The target was an acetyltransferase (GNAT) domain-containing protein from Microbulbifer.

Target sequence: MIRRLITSDAERLQRLWMDTFSQAHPSLPLCYWRARLPDLHRCWGEETVLVYCSGGTDRADGMIATSKGGELTCLFVARALQGTGAGSDLLSGVLGTQPWLSVCVLEENLGARYFFQRHGFREHERRYCPVARQDQLLMHRAGRRSNLRTRA

Starting minibinder: GKDYKDIKVLSKKPDDGDNLYVRIKVDGKKYKLKVKNKNRPTLDDIKEAAKKAGLDMSVSGIITVIIRIAEV

The two are predicted to dock like this:
């Protein structure tokens, strides 16, 4: 089930975010992500924020956030749900909201790079991130909300 | 929305209807927010309650309230 963010999701989403991002980024330890919790908090204020709840529960098990300009600022799912389609369901929930989507992914996050490539994202640029000591990749794809043709 | 420097959540109490009453202190002044959807308030529900209490909070202020609500 996909739903809007509610206030009671906050504590669990913070734990899941720290867990999944530290797992996905071997060179960046848990303390790095704990210090960056304000980044997650900013994602909660984005234009579109959706929460994934597994199997008949109302428990927040994943989240996606997109800015007004189509930037995916956050996407994660509980580790037990990775590879089950939960991330794909979240992405499908925002594909109809924008003509284009973009995402920044750190170089070492191989799982995310593979996930976005499978969903039609293509790398357009790399920029070195001094804080993370690795490149970040800017990836783009067309959304499902494409401009309609005005002629037949 | 206005950035406030000191936001504290003092208490929360659901009513018999569908409202959550959240008492907050913002830069030394106390407010009572009437938050709709008492069991499932959204970020927008907090924002609207703050507006009705005379607070035009920025997104960062609303998020601070959300975090502090979980602590009480």
């Amino acid at each position: 089930m996909i739903r809007r963010l509610i206030t009671s999701d906050a504590e669990r989403l913070q734990r899941l975010w720290m867990d999944t991002f530290s797992q996905a980024h071997p060179s960046l330890p848990l303390c790095y992500w704990r210090a960056r919790l304000p980044d997650l908090h900013r994602c909660w204020g984005e234009e579109t924020v959706l929460v994934y709840c597994s199997g008949g529960t109302d428990r927040a098990d994943g989240m996606i956030a997109t800015s007004k300009g189509g930037e995916l600022t956050c996407l994660f799912v509980a580790r037990a749900l990775q590879g089950t389609g939960a991330g794909s369901d979240l992405l499908s929930g925002v594909l109809g909201t924008q003509p284009w989507l973009s995402v920044c992914v750190l170089e070492e996050n191989l799982g995310a790079r593979y996930f976005f490539q499978r969903h039609g994202f293509r790398e357009h640029e790399r920029r070195y991130c001094p804080v993370a000591r690795q490149d970040q990749l800017l990836m783009h794809r067309a959304g499902r909300r494409s401009n309609l043709r005005t002629r037949a | 929305g206005k950035d406030y420097k000191d936001i504290k959540v003092l208490s929360k109490k659901p009513d018999d209807g569908d409202n959550l009453y959240v008492r907050i202190k913002v830069d030394g002044k106390k407010y009572k927010l009437k938050v709709k959807n008492k069991n499932r308030p959204t970020l927008d529900d907090i924002k609207e309650a703050a507006k009705k209490a005379g607070l035009d909070m920025s997104v960062s202020g609303i998020i601070t309230v959300i975090i502090r609500i979980a602590e009480v």

Every structure and binding outcome here was a computed prediction, with no measured affinity behind it.

The first mutant carried R40S, in a binder loop. The starting design had no reliable placement on the target, so Arg40 had no known partners. With this mutation, binding was predicted to be poorer. Serine gave up a long, positively charged side chain, but the mutant also lacked a reliable placement, so no contact explained the loss. The starting sequence remained the working design.

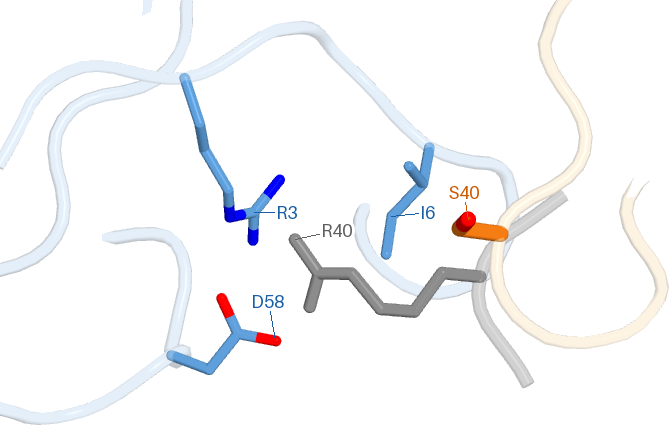
R40S with target Arg3, Ile6 and Asp58; in close-ups, the old side chain is gray, the new one orange and the target's residues blue. The close-ups each come from a single predicted structure, whose polar contacts are dashed; the text follows the consensus of the predictions, so the two can differ.

The next mutant combined P41Y and T42M in the same loop with I66N in the binder's second helix, all at positions without established contacts. When these were modeled, the complex was destabilized. Its geometry stayed uncertain. Removing proline could have loosened the loop, and asparagine suits a helix poorly, but the effects could not be separated. The set was dropped.

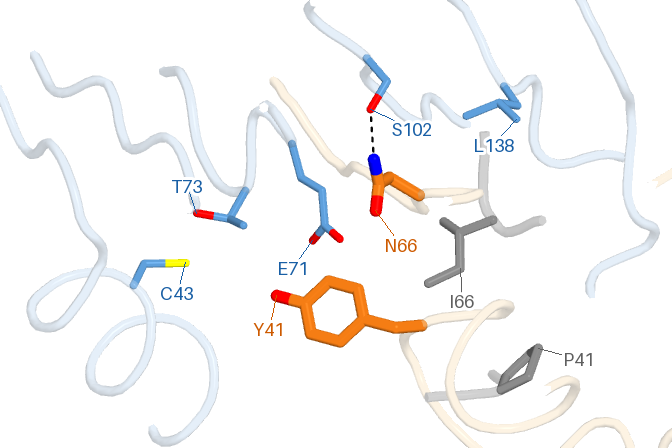
I66N and P41Y with target Cys43, Glu71, Thr73, Ser102 and Leu138, the old binder overlaid on the new pose.

R40D returned to the binder's Arg40, whose partners were still unknown, and reversed its charge. The variant was predicted to reduce affinity. No trustworthy interface emerged. Since neutral serine and acidic aspartate both fared worse, arginine's length or charge may have been useful, and it stayed.

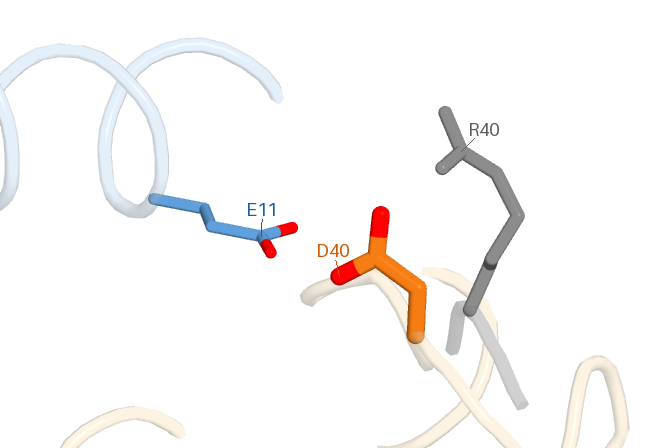
R40D with target Glu11, the old binder overlaid on the new pose.

V35I added a methylene group to Val35, a residue in the binder's third strand with no assigned target contact. This mutation tended to worsen predicted binding. Both side chains are β-branched and suit strands, and the still uncertain complex offered no explanation. Valine was retained.

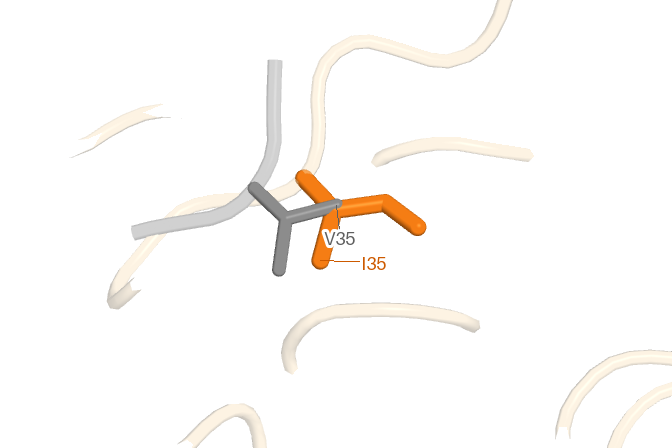
V35I, with no target residue near enough to draw.

P41I replaced the binder's loop proline, which had no defined partner. With isoleucine there, binding was expected to be poorer. The mutant found no convincing docking position. Proline restricts the backbone, so lost rigidity was a possible cause, consistent with the earlier mutant containing Tyr41. Proline stayed.

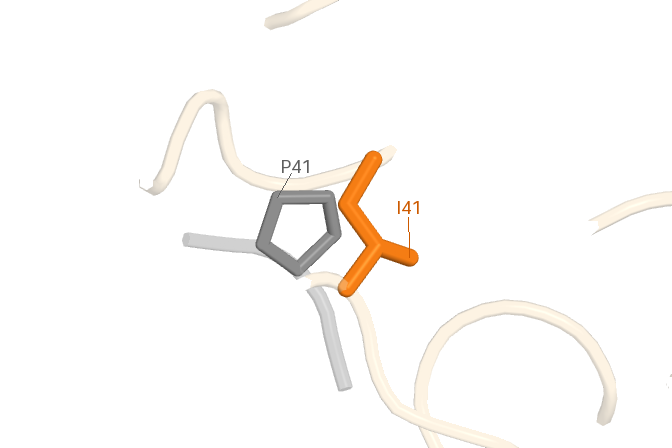
P41I, the old binder overlaid on the new pose, with no target residue near enough to draw.

D44E lengthened Asp44 in the binder's first helix, where contacts were likewise unresolved. When it was modeled, the complex was essentially unaffected. Its placement remained doubtful. Keeping the negative charge may have made the swap tolerable, but it brought no advantage and was not adopted.

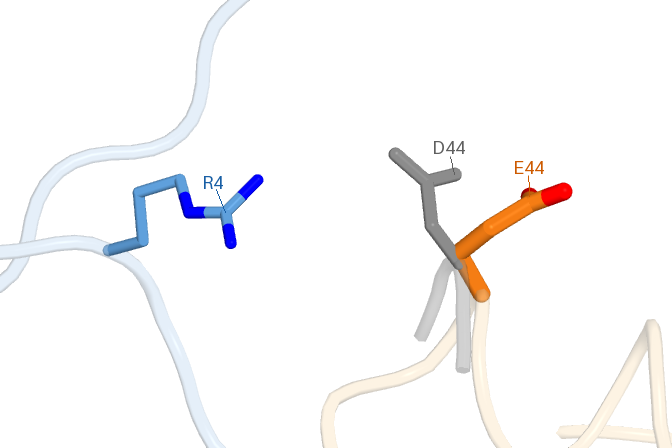
D44E with target Arg4.

Another mutant joined L43V in the binder's first helix to I67V and A70G in the second. None of the old residues could be matched to a target partner. Together, the mutations were predicted to reduce affinity. The binding mode stayed unclear. Each removed nonpolar bulk, and glycine tends to weaken helices, so poorer packing or folding was plausible. All were discarded.

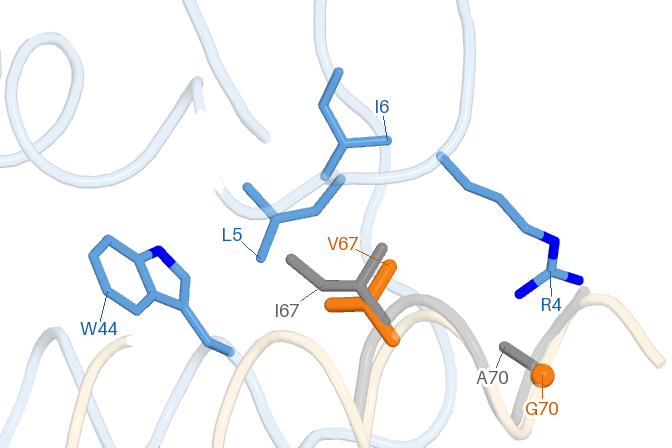
I67V and A70G with target Arg4, Leu5, Ile6 and Trp44, the old binder overlaid on the new pose.

L43Y, in the binder's first helix, came with S60T and I66E in the second, again at sites without dependable contacts. This combination tended to worsen modeled binding. No credible pose appeared. Glutamate put a charge in place of a hydrophobic side chain, which might have been costly, though either other mutation could have been responsible. The working design was unchanged.

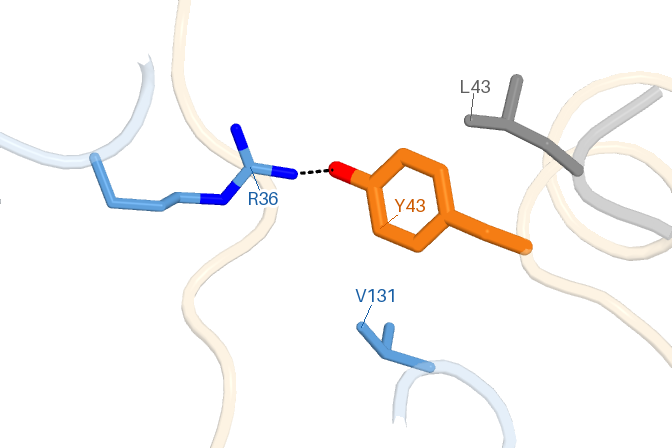
L43Y with target Arg36 and Val131, the old binder overlaid on the new pose.

D44E was then combined with V59F and I63L in the binder's second helix, where what Val59 and Ile63 touched was unknown. With these mutations, binding was expected to be poorer. The interface remained unresolved. Because D44E alone had been about neutral, suspicion fell on the bulkier Phe59, the reshaped Leu63 or both. The mutant was set aside.

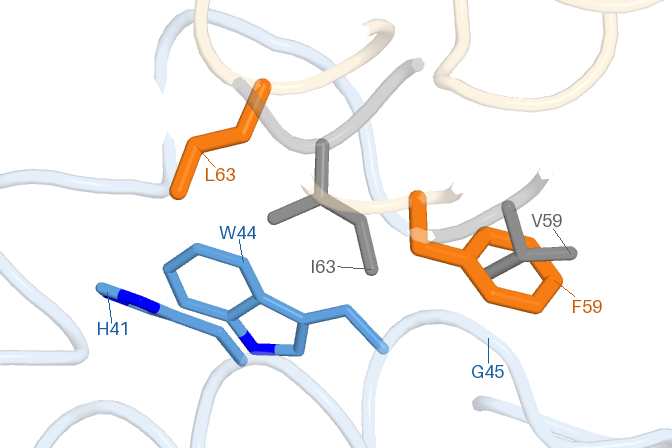
I63L and V59F with target His41, Trp44 and Gly45.

I63W placed a large indole ring at the binder's Ile63, still without a known partner. When it was modeled, the complex was destabilized. The ring gained no dependable contacts. Like the preceding mutant, this hinted that hydrophobicity alone was not enough here and that shape might matter. Isoleucine was kept.

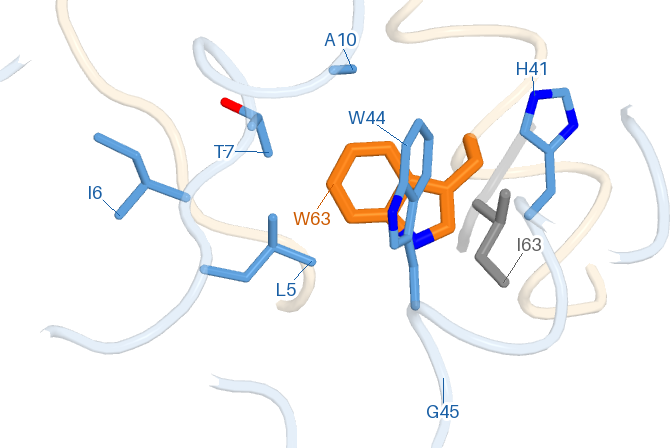
I63W with target Leu5, Ile6, Thr7, Ala10, His41, Trp44 and Gly45.

The next mutant combined G1P at the binder's N-terminus, V35I in its third strand and I66F in its second helix. None of the original residues had an established contact. This variant was predicted to enhance affinity greatly, and it became the working design. The binder now had a defined pose, with Phe66 nestled against target Leu5, Ile6, Thr7 and Trp44, while Pro1 and Ile35 made no consistent target contact. A broad aromatic ring suits such a largely nonpolar patch, whereas the asparagine and glutamate tried earlier would be costly to bury. Phe66 was therefore the likeliest contributor, especially as V35I alone had been unfavorable, but no mutant isolated it.

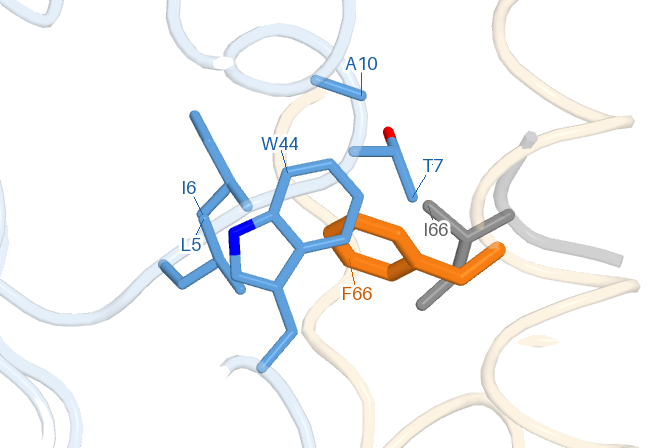
I66F with target Leu5, Ile6, Thr7, Ala10 and Trp44.

I46L altered Ile46 in the binder's first helix, which only grazed target Thr7. This mutation tended to worsen predicted binding sharply. Leu46 had no persistent contact with the target, but losing so light a touch hardly explained the drop. Moving the side chain's branch point may have disturbed the packing that held the binder's helices in place. Ile46 was retained.

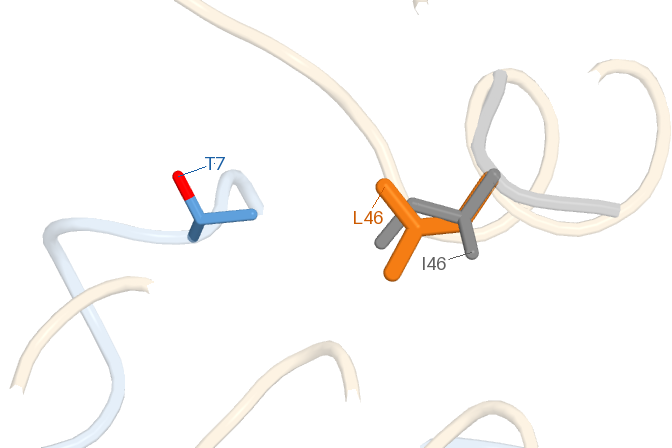
I46L with target Thr7.

V72L enlarged the binder's last residue, Val72, which lay in a loop without lasting target contact. With leucine there, binding was expected to be better, and this mutant became the working design. Leu72 also stayed off the target. Elsewhere, however, binder Val59 now rested against target Gly45, and binder Ala70 against target Thr7. The benefit was probably indirect, perhaps a small adjustment in how the second helix sat.

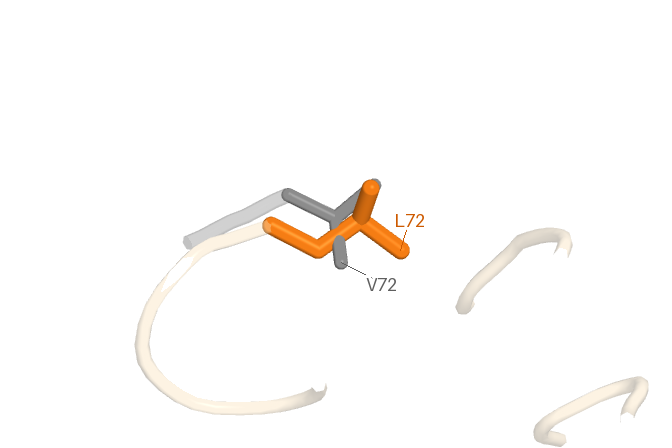
V72L, with no target residue near enough to draw.

L43T, V59Y and I63N changed both binder helices at once. Leu43 had lain against target Leu5 and Trp44, Val59 against Gly45, and Ile63 against His41. When this mutant was modeled, the complex was strongly destabilized. The defined pose was lost. Threonine and asparagine offered less nonpolar surface, and tyrosine may have been too large for the close approach to the target's glycine. The blame could not be divided, and none was carried forward.

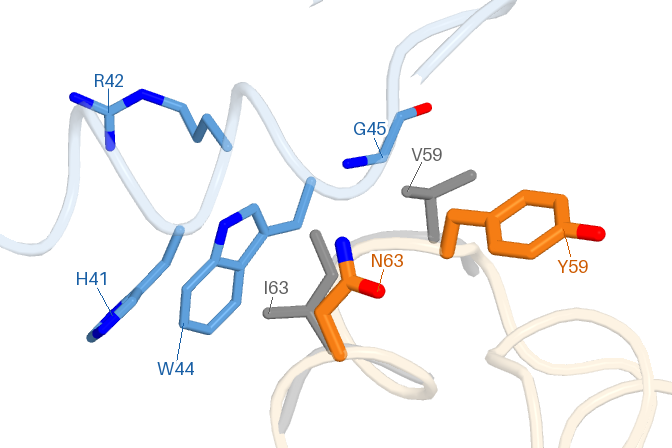
I63N and V59Y with target His41, Arg42, Trp44 and Gly45, the variant overlaid on the earlier design's pose.

L43N changed only the binder's Leu43, the neighbor of target Leu5 and Trp44. The variant was predicted to reduce affinity greatly. Asn43 formed a hydrogen bond to the backbone of target Trp44 but lost leucine's packing. The two side chains are similar in size, so the bond apparently could not repay the lost hydrophobic contact and the cost of taking an amide out of water. Earlier mutants containing valine, tyrosine or threonine here had also fared worse, though with other mutations present. Leucine stayed.

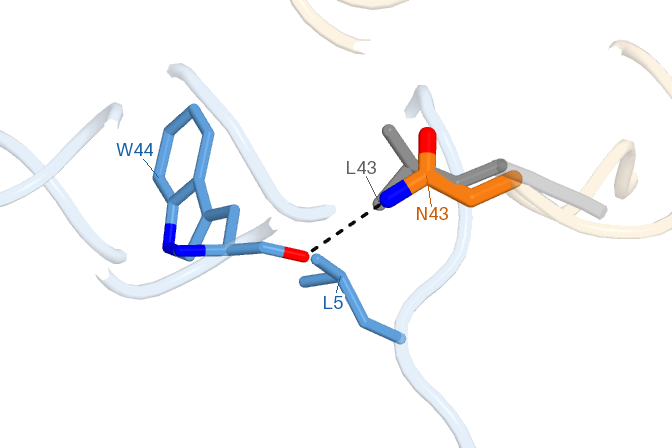
L43N with target Leu5 and Trp44.

A70E introduced a long acidic side chain in the binder's second helix, where Ala70 touched target Thr7. This mutation tended to leave predicted binding about the same. Glu70 hydrogen-bonded to target Thr7 and lay against both Thr7 and Ser8, while binder Ile69 lost its contact with Thr7. The gains and the loss may have cancelled, and alanine was kept.

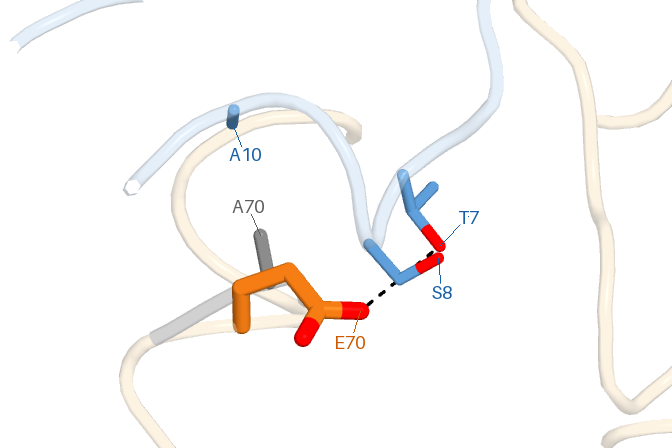
A70E with target Thr7, Ser8 and Ala10.

The best design overall carried G1P, V35I, I66F and V72L. It was predicted to bind far better than the start, with a confidently modeled interface.

Final sequence: PKDYKDIKVLSKKPDDGDNLYVRIKVDGKKYKLKIKNKNRPTLDDIKEAAKKAGLDMSVSGIITVFIRIAEL

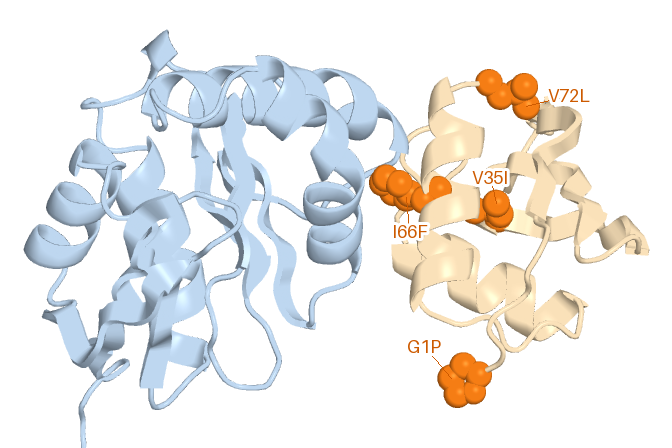
The whole final complex, with the target pale blue, the binder pale orange and side chains that differ from the start as orange spheres.

For this target, the predictions favored hydrophobic side chains covering its Leu5, Ile6, Thr7 and Trp44. On the binder, that meant aromatic Phe66 over this patch and aliphatic Leu43 against target Leu5 and Trp44. Along the target helix, binder Ile67 met His41 and Trp44, Ile63 met His41, and compact Val59 met Gly45. Binder Ile69 and Ala70 bordered target Thr7, and position 70 also tolerated glutamate.

The preferred design added polar contacts around this center. Binder Arg40 lay against target Ile6 and formed a salt bridge with Asp58, despite the nearby positive charge of target Arg3. Binder Asp44 paired with target Arg4, which binder Thr42 also touched. Binder Pro41 rested on target Thr7, their backbones joined by a hydrogen bond. These contacts suggested keeping a long basic residue at 40, proline at 41 and an acid at 44, although mutations there were tested only before a reliable pose existed.

The predictions argued most clearly against trading Leu43's packing for a polar contact and against reshaping Ile46. More tentatively, they disfavored large aromatics at 59 or 63, polar residues at 63 or 66, and trimming the side chains at 67 and 70. They also favored leucine at 72, so even positions with little or no direct contact deserved care.